The starting design was an 89-residue minibinder built around two helices. Its target was a DUF4160 domain-containing protein, against which it had no reliably predicted position. All structures and outcomes described here were computed, and none was measured in a laboratory.

Target sequence: MPAISMFYGIVIYLYFYDDERHKIPHIHAKYQGEDASVSIANGEILAGDIPLSKLRLVQAWIEIHRDALMADWALAVNGQPPFAIEPLR

Starting binder sequence: SRRLSKKEVASLRRTYKRNVAFLQAELRTAKADFVASKRAEREGVPGMTPAERRAQREDDEELVRDFREFLAAFIQLAKEAFEEIARSQ

This is the structural model for those sequences.
Amino acid sequence: MPAISMFYGIVIYLYFYDDERHKIPHIHAKYQGEDASVSIANGEILAGDIPLSKLRLVQAWIEIHRDALMADWALAVNGQPPFAIEPLR
Amino acid sequence: SRRLSKKEVASLRRTYKRNVAFLQAELRTAKADFVASKRAEREGVPGMTPAERRAQREDDEELVRDFREFLAAFIQLAKEAFEEIARSQ
């Protein structure tokens, strides 16, 4: 389970082969023991929950890095290690 | 690596401007929410305790700081990236 970025107490990560559970390209955001699957295309929560203020930070980060995130998704669904992406801070 | 064409540099500048405008809009929304929660903390809101109003105001205040820091960092990274492009021409 590679972490691809960390900011504001949030860890962003991908699972290898994760397209078997959700076909929509997505990342996982973990905050203080809570976890959400968030769509790369539009920032919608697909499963789980995190506080709204943290979700807004994740959504802004996704918007900025969407192309890099789609590249990382393609790597991860093929079992290849994704690369780290510039954090918010 | 190879030099970027004038068209490619222009495309990067358009993407940068779009992302700055997006982050500025998110910051404006966060600031408006913070102004509203400050007012709510002072004046009270039916159905919310003083502790709940304080917590909301603190969350809104933190989000403003986080977006402000993110915007500043994004502008600085983009400035450095365009300076690097200029040196490589």
């Amino acid at each position: 389970m590679p972490a691809i970025s960390m900011f504001y107490g949030i860890v962003i990560y991908l699972y290898f082969y994760d397209d078997e559970r959700h076909k929509i390209p997505h990342i996982h955001a973990k905050y203080q023991g809570e976890d959400a699957s968030v769509s790369i295309a539009n920032g919608e929560i697909l499963a789980g929950d995190i506080p709204l203020s943290k979700l807004r930070l994740v959504q802004a980060w996704i918007e900025i890095h969407r192309d890099a995130l789609m590249a990382d998704w393609a790597l991860a669904v093929n079992g290849q290690p994704p690369f780290a992406i510039e954090p918010l801070r | 690596s190879r030099r970027l064409s004038k068209k490619e540099v222009a495309s990067l500048r358009r993407t940068y401007k779009r992302n700055v405008a997006f982050l500025q809009a998110e910051l404006r929304t966060a600031k408006a929410d913070f102004v509203a929660s400050k007012r709510a903390e002072r004046e009270g809101v039916p159905g919310m305790t003083p502790a709940e109003r304080r917590a909301q105001r603190e969350d809104d205040e933190e989000l403003v700081r986080d977006f402000r820091e993110f915007l500043a960092a994004f502008i600085q990274l983009a400035k450095e990236a365009f300076e690097e492009i200029a040196r490589s021409q």

The first step put aspartate in place of Phe67 and lysine in place of Leu77, both on the binder's second helix. Without a dependable pose, neither original residue had identifiable partners. Predicted affinity fell relative to the starting design. The variant could not be placed reliably either, although trading two hydrophobic side chains for charged ones may have removed useful packing surface.

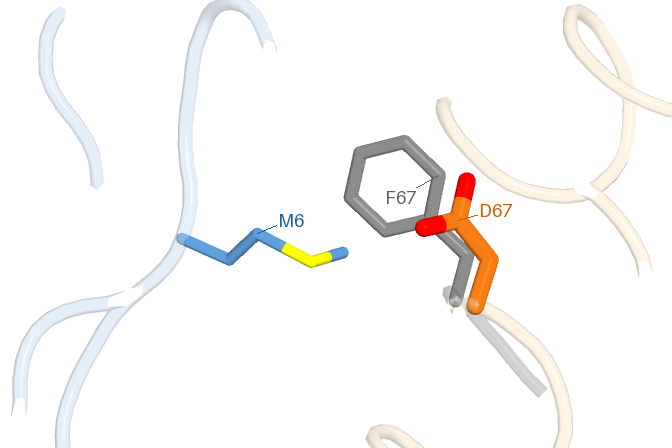
Aspartate in place of binder Phe67 with target Met6, the old binder overlaid on the new pose; the old side chain is gray, the new one orange and the target's residues blue. In every panel, a dashed line is a polar contact in that particular model; only those that persist from model to model count as bonds in the text.

The next step, again from the start, put glutamine in place of Glu69 and asparagine in place of Phe70, second-helix neighbors with no assignable contacts. Computationally, this binder bound less favorably than the starting design. Its pose remained uncertain, and the loss of a charge could not be separated from the loss of an aromatic ring.

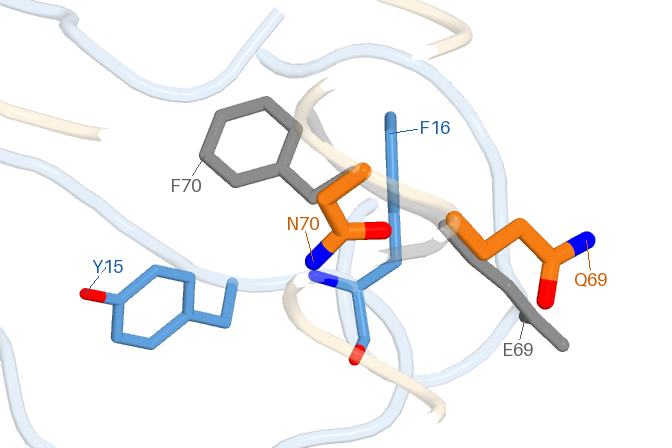
Glutamine and asparagine in place of binder Glu69 and Phe70, with target Tyr15 and Phe16, the old binder overlaid on the new pose.

Isoleucine in place of Asn19, on the first helix, was paired with aspartate in place of Glu62, on the second. What the old residues touched was unknown. With these mutations, the binder was predicted to grip more loosely than the start. One added hydrophobic surface and the other shortened an acidic side chain, but no trustworthy contacts emerged to explain the result.

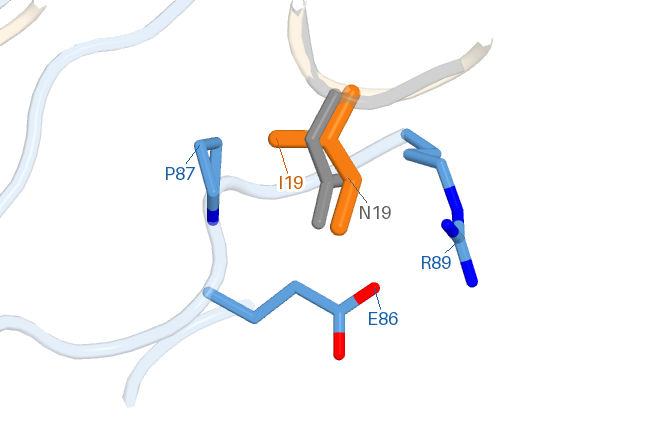
Isoleucine in place of binder Asn19, with target Glu86, Pro87 and Arg89, the old binder overlaid on the new pose.

Serine was then tried alone in place of Phe70, whose partners were still undefined. Modelled affinity dropped below that of the start. The pose stayed unresolved, but the result suggested that a small polar group was a poor substitute for hydrophobic bulk here.

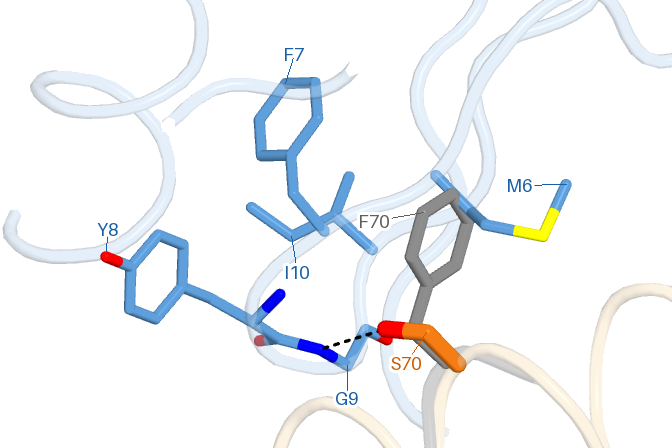
Serine in place of binder Phe70, with target Met6 through Ile10, the old binder overlaid on the new pose.

Another step combined tyrosine in place of Glu62 with glutamate in place of Phe70, two second-helix residues without established contacts. The computed binding compared unfavorably with the start. In effect, an acid and an aromatic ring had changed places along the helix, and no dependable pose showed which mutation mattered.

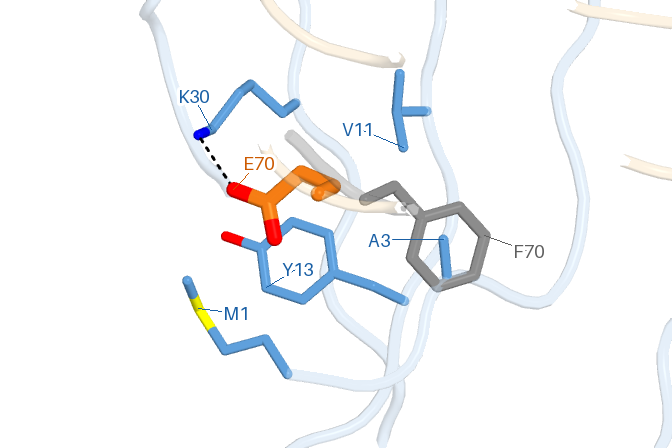
Glutamate in place of binder Phe70, with target Met1, Ala3, Val11, Tyr13 and Lys30, the old binder overlaid on the new pose.

On the first helix, arginine was put in place of Phe22, another residue of undetermined surroundings. The binder was expected to hold the target less tightly than the start did. Its position was again uncertain, though a flexible, charged side chain may have lacked the packing that the ring could offer.

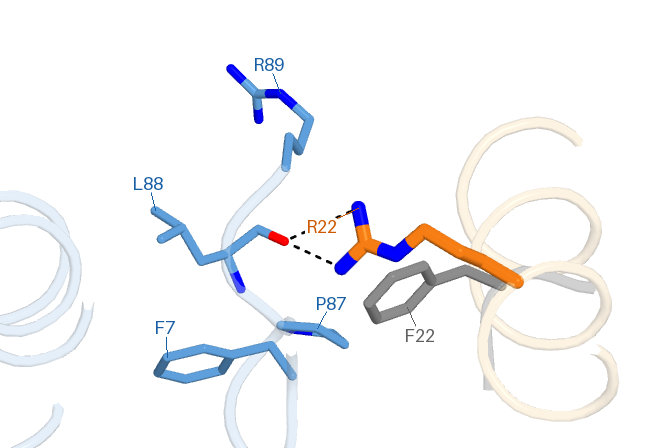
Arginine in place of binder Phe22, with target Phe7, Pro87, Leu88 and Arg89, the old binder overlaid on the new pose.

Tryptophan in place of Ala73 enlarged a small second-helix residue with no known partners. Predicted affinity declined, leaving the start as the best design so far. The indole may have been difficult to accommodate, but there was no reliable interface on which to check this.

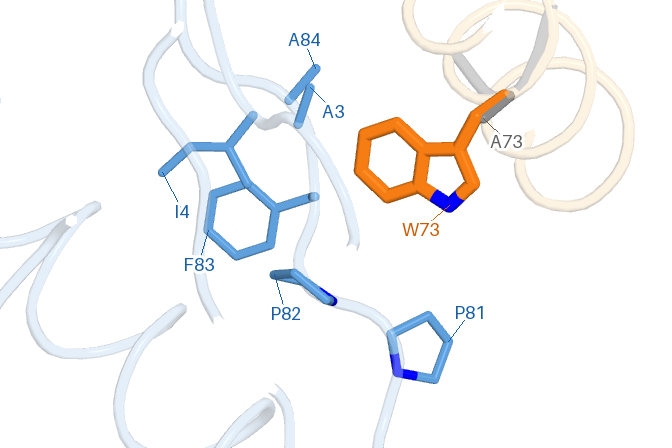
Tryptophan in place of binder Ala73, with target Ala3, Ile4 and Pro81 through Ala84, the old binder overlaid on the new pose.

Methionine was next put in place of Phe70, whose ring had no assignable contacts. Computationally, this binder bound far more favorably than the start, and it became the best design so far. It now had a well-defined pose. Met70 lay against the target's helical residues Leu57, Ala60, Trp61 and Ile64, while its backbone formed a hydrogen bond with target Tyr8, in a loop. Methionine is hydrophobic, unbranched and flexible, so it probably conformed to this nonpolar patch in a way that neither a rigid phenyl ring nor the polar replacements could.

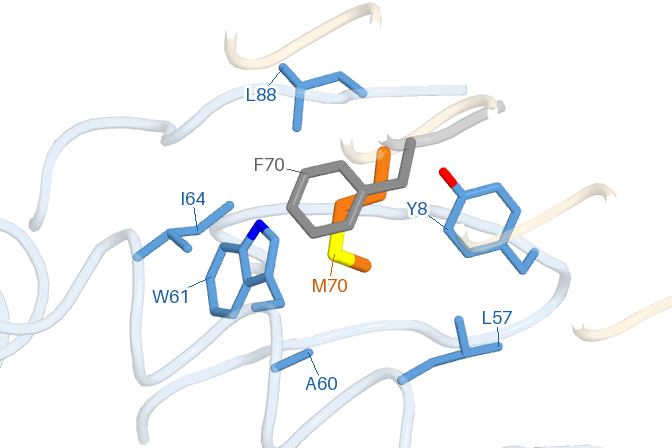
Methionine in place of binder Phe70, with target Tyr8, Leu57, Ala60, Trp61, Ile64 and Leu88.

With that design carried forward, alanine in place of Met70 shortened the side chain that had covered target Leu57, Ala60, Trp61 and Ile64. The modelled grip was looser than with methionine. Ala70 kept the backbone hydrogen bond to target Tyr8 but exchanged those four packing partners for Leu88. Elsewhere, binder Phe67, Glu69 and Phe74 lost their packing with target Arg56, Tyr8 and Ile64, respectively. Binder Glu69 and Ala73 now met target Arg89, and binder Leu77 met target Glu86. A methyl group was apparently too short to fill the patch, and contact shifted toward the target's C-terminal loop.

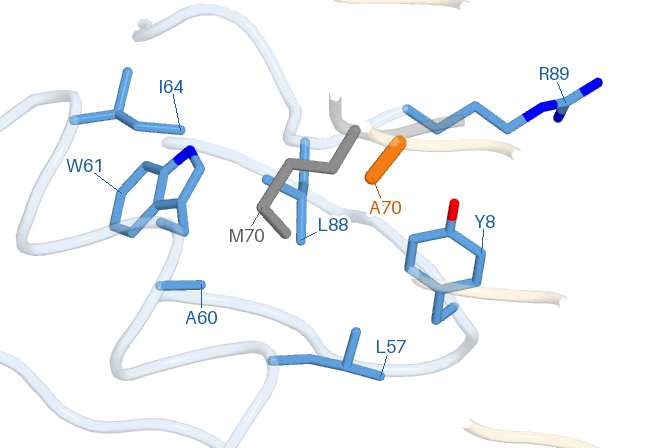
Alanine in place of binder Met70, with target Tyr8, Leu57, Ala60, Trp61, Ile64, Leu88 and Arg89.

The Met70 design next received asparagine in place of Asp59 and tyrosine in place of Asp66, both on the second helix. Asp59 had hydrogen-bonded to target Ser53. Asp66 had formed a salt bridge with target Lys54, rested against Tyr8 and Leu57, and bonded to Tyr8 through its backbone. Predicted affinity fell steeply, and the binder could no longer be placed with confidence. Crowding by the new tyrosine was a plausible cause, although the lost charges could also have contributed.

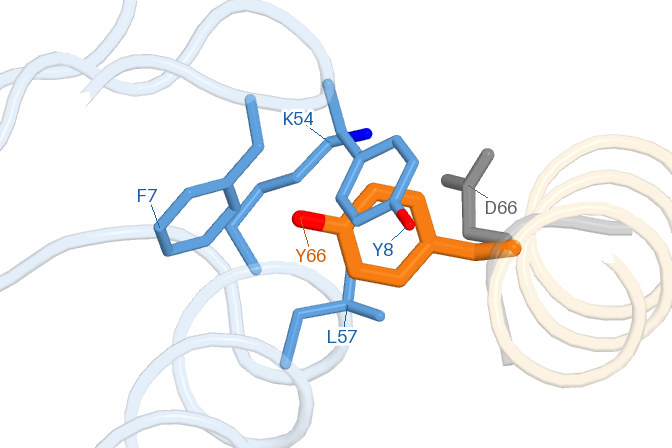
Tyrosine in place of binder Asp66, with target Phe7, Tyr8, Lys54 and Leu57, the variant overlaid on the earlier pose.

Asparagine in place of Glu26 and glycine in place of Ala30 altered two first-helix residues that had only grazed target Arg56. Computed binding was much less favorable than for the best design so far, and no clear pose survived. Such slight contacts did little to explain so large a loss. Both new residues favor helices less than those they replaced, so the first helix may have been destabilized.

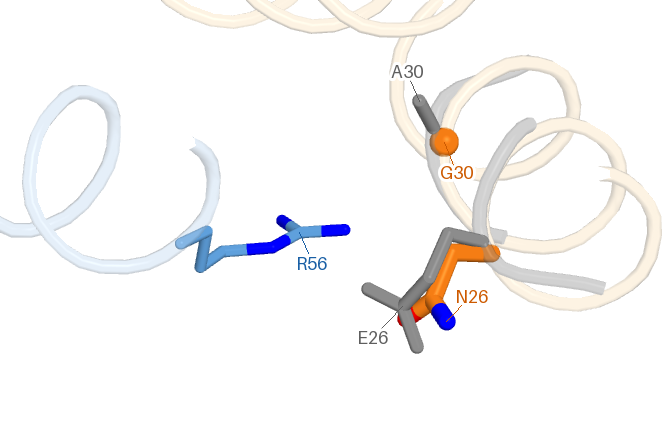
Asparagine and glycine in place of binder Glu26 and Ala30, with target Arg56, the variant overlaid on the earlier pose.

The following step put valine in place of Asp66 and aspartate in place of Phe67. The former residue had engaged target Tyr8, Lys54 and Leu57, while the latter had lain across target Arg56, Leu57 and Ala60. The variant was predicted to grip far more loosely than the best design so far, and its placement became uncertain. A carboxylate would be costly to bury where the ring had been, and a branched valine could have disturbed the helix, but this step did not separate the two.

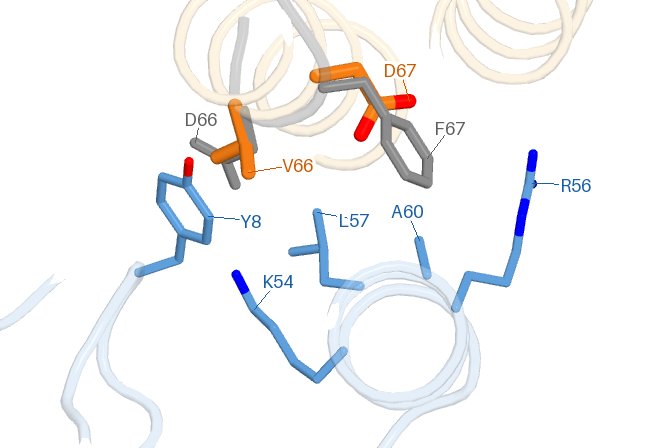
Valine and aspartate in place of binder Asp66 and Phe67, with target Tyr8, Lys54, Arg56, Leu57 and Ala60, the variant overlaid on the earlier pose.

Phenylalanine was tried in place of Leu63, a second-helix residue nestled among target Ser53, Arg56 and Leu57. Modelled affinity dropped sharply relative to the best design so far, and the defined pose was lost. Since the side chain remained hydrophobic, the likely difficulty was the size or flatness of the ring.

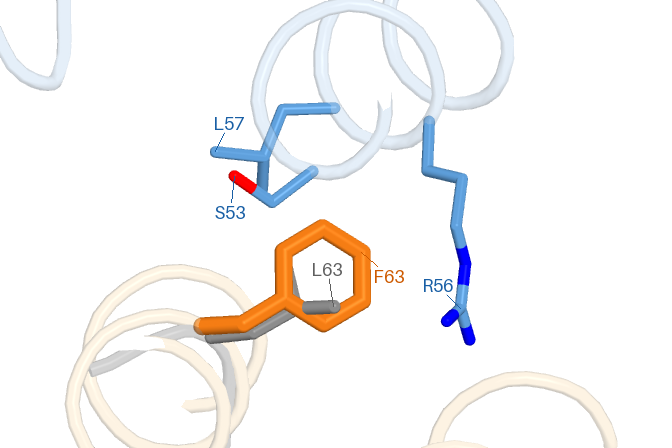
Phenylalanine in place of binder Leu63, with target Ser53, Arg56 and Leu57, the variant overlaid on the earlier pose.

Valine in place of Leu63 offered the same three target residues a smaller side chain. Computationally, this binder bound far less favorably than the one with leucine, and it had no reliable pose. Valine is shorter and branches closer to the backbone, so it may have failed to reach its partners. Together with the phenylalanine result, this suggested a position sensitive to shape as well as hydrophobicity.

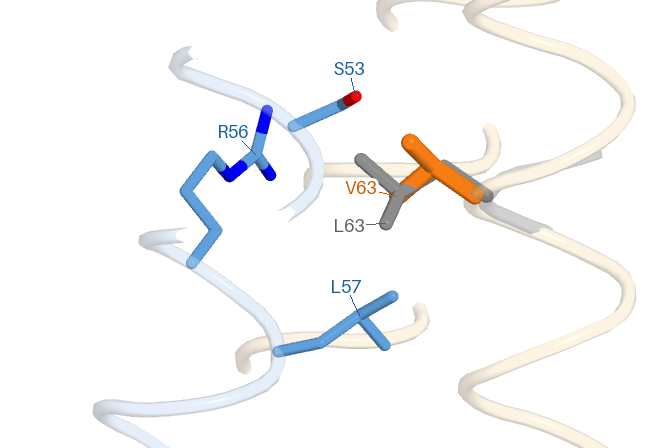
Valine in place of binder Leu63, with target Ser53, Arg56 and Leu57, the variant overlaid on the earlier pose.

Asparagine in place of Asp66 was then combined with tyrosine in place of Phe74, farther along the second helix. Asp66 had contacted target Tyr8 and Leu57 and paired with Lys54, while Phe74 had leaned on target Ile64. The binder was predicted to grip more tightly than the best design so far, and both mutations were carried forward with Met70.

Asn66 preserved the packing and the backbone hydrogen bond to target Tyr8 but gave up the salt bridge, and Tyr74 still touched target Ile64. Binder Leu77 gained contact with target Glu86, while binder Glu69 lost a salt bridge to target Arg89. A neutral amide may have been easier to bury than a carboxylate, or the tyrosine hydroxyl may have suited a partly exposed site. The contacts did not settle the cause, and neither mutation was tried alone.

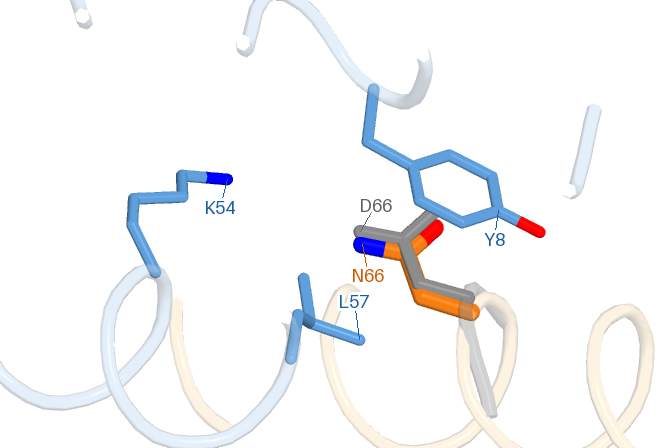
Asparagine in place of binder Asp66, with target Tyr8, Lys54 and Leu57.

In this new background, asparagine was put in place of Glu69, which had both hydrogen-bonded to target Tyr8 and rested against it. Predicted affinity fell greatly, so glutamate was retained. Asn69 instead touched target Arg89 and formed a hydrogen bond with its backbone. The shorter side chain probably could not maintain the interaction with Tyr8, and contact with the end of the target chain seemed to be poor compensation.

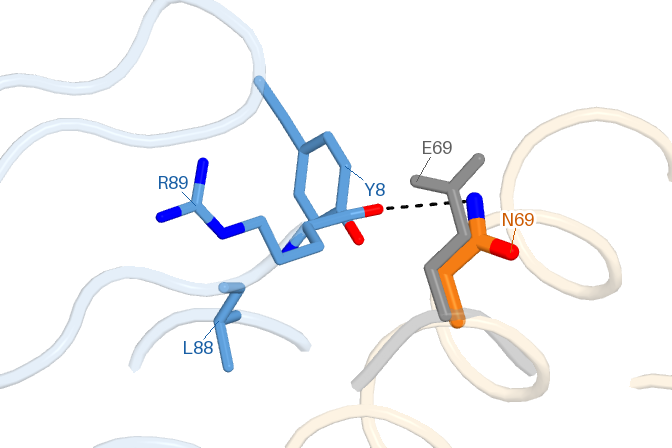
Asparagine in place of binder Glu69, with target Tyr8, Leu88 and Arg89.

Threonine in place of Asn19 was paired with aspartate in place of Leu63. Asn19 had reached target Ile64 from the first helix, and Leu63 had remained among target Ser53, Arg56 and Leu57. Computed binding was far less favorable than for the best design so far, and the pose became indeterminate. Introducing charge at the sensitive leucine site was a likely cause, though a contribution from threonine could not be excluded.

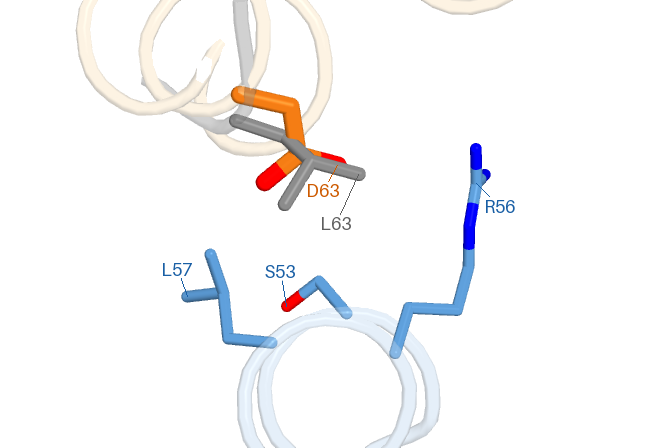
Aspartate in place of binder Leu63, with target Ser53, Arg56 and Leu57, the variant overlaid on the earlier pose.

The best design overall carried asparagine in place of Asp66, methionine in place of Phe70 and tyrosine in place of Phe74. It had a confidently modelled interface and was predicted to bind far better than the start.

Final binder sequence: SRRLSKKEVASLRRTYKRNVAFLQAELRTAKADFVASKRAEREGVPGMTPAERRAQREDDEELVRNFREMLAAYIQLAKEAFEEIARSQ

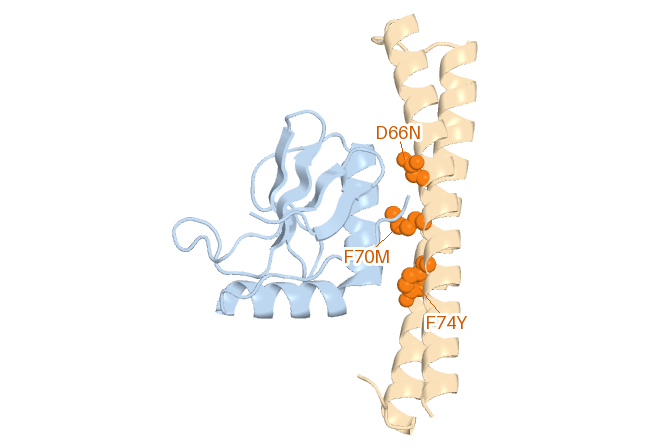
The whole final complex, with the target pale blue, the binder pale orange and the mutated binder side chains Asn66, Met70 and Tyr74 as orange spheres.

The predictions favored a binder that covered the target's helical patch at Leu57, Ala60 and Ile64 with closely fitted hydrophobic side chains. The binder's second helix supplied most of these: leucine at 63, an aromatic ring at 67, flexible methionine at 70 and another aromatic ring at 74. In the final model, Met70 touched all three patch residues and target Leu88. From the first helix, Asn19, Phe22 and Leu23 converged on target Ile64, with Phe22 also reaching target Ala60 and Glu63.

Around this core, the favored design held target Tyr8 with a compact polar residue at 66 and the longer glutamate at 69. Binder Asp33 and Glu62 formed salt bridges with target Arg56 and Lys54, respectively, binder Asp59 hydrogen-bonded to target Ser53, and binder Leu77 touched target Glu86, though none of these four was tested alone. Single mutations in the binder argued against phenylalanine or valine at 63, asparagine at 69, phenylalanine or a small residue at 70, arginine at 22 and tryptophan at 73. With less certainty, paired mutations argued against acids at 63, 67 or 70, bulky or branched residues at 66, and helix-weakening residues at 26 and 30. Above all, the predictions favored nonpolar side chains of suitable length and shape at binder positions 63 and 70.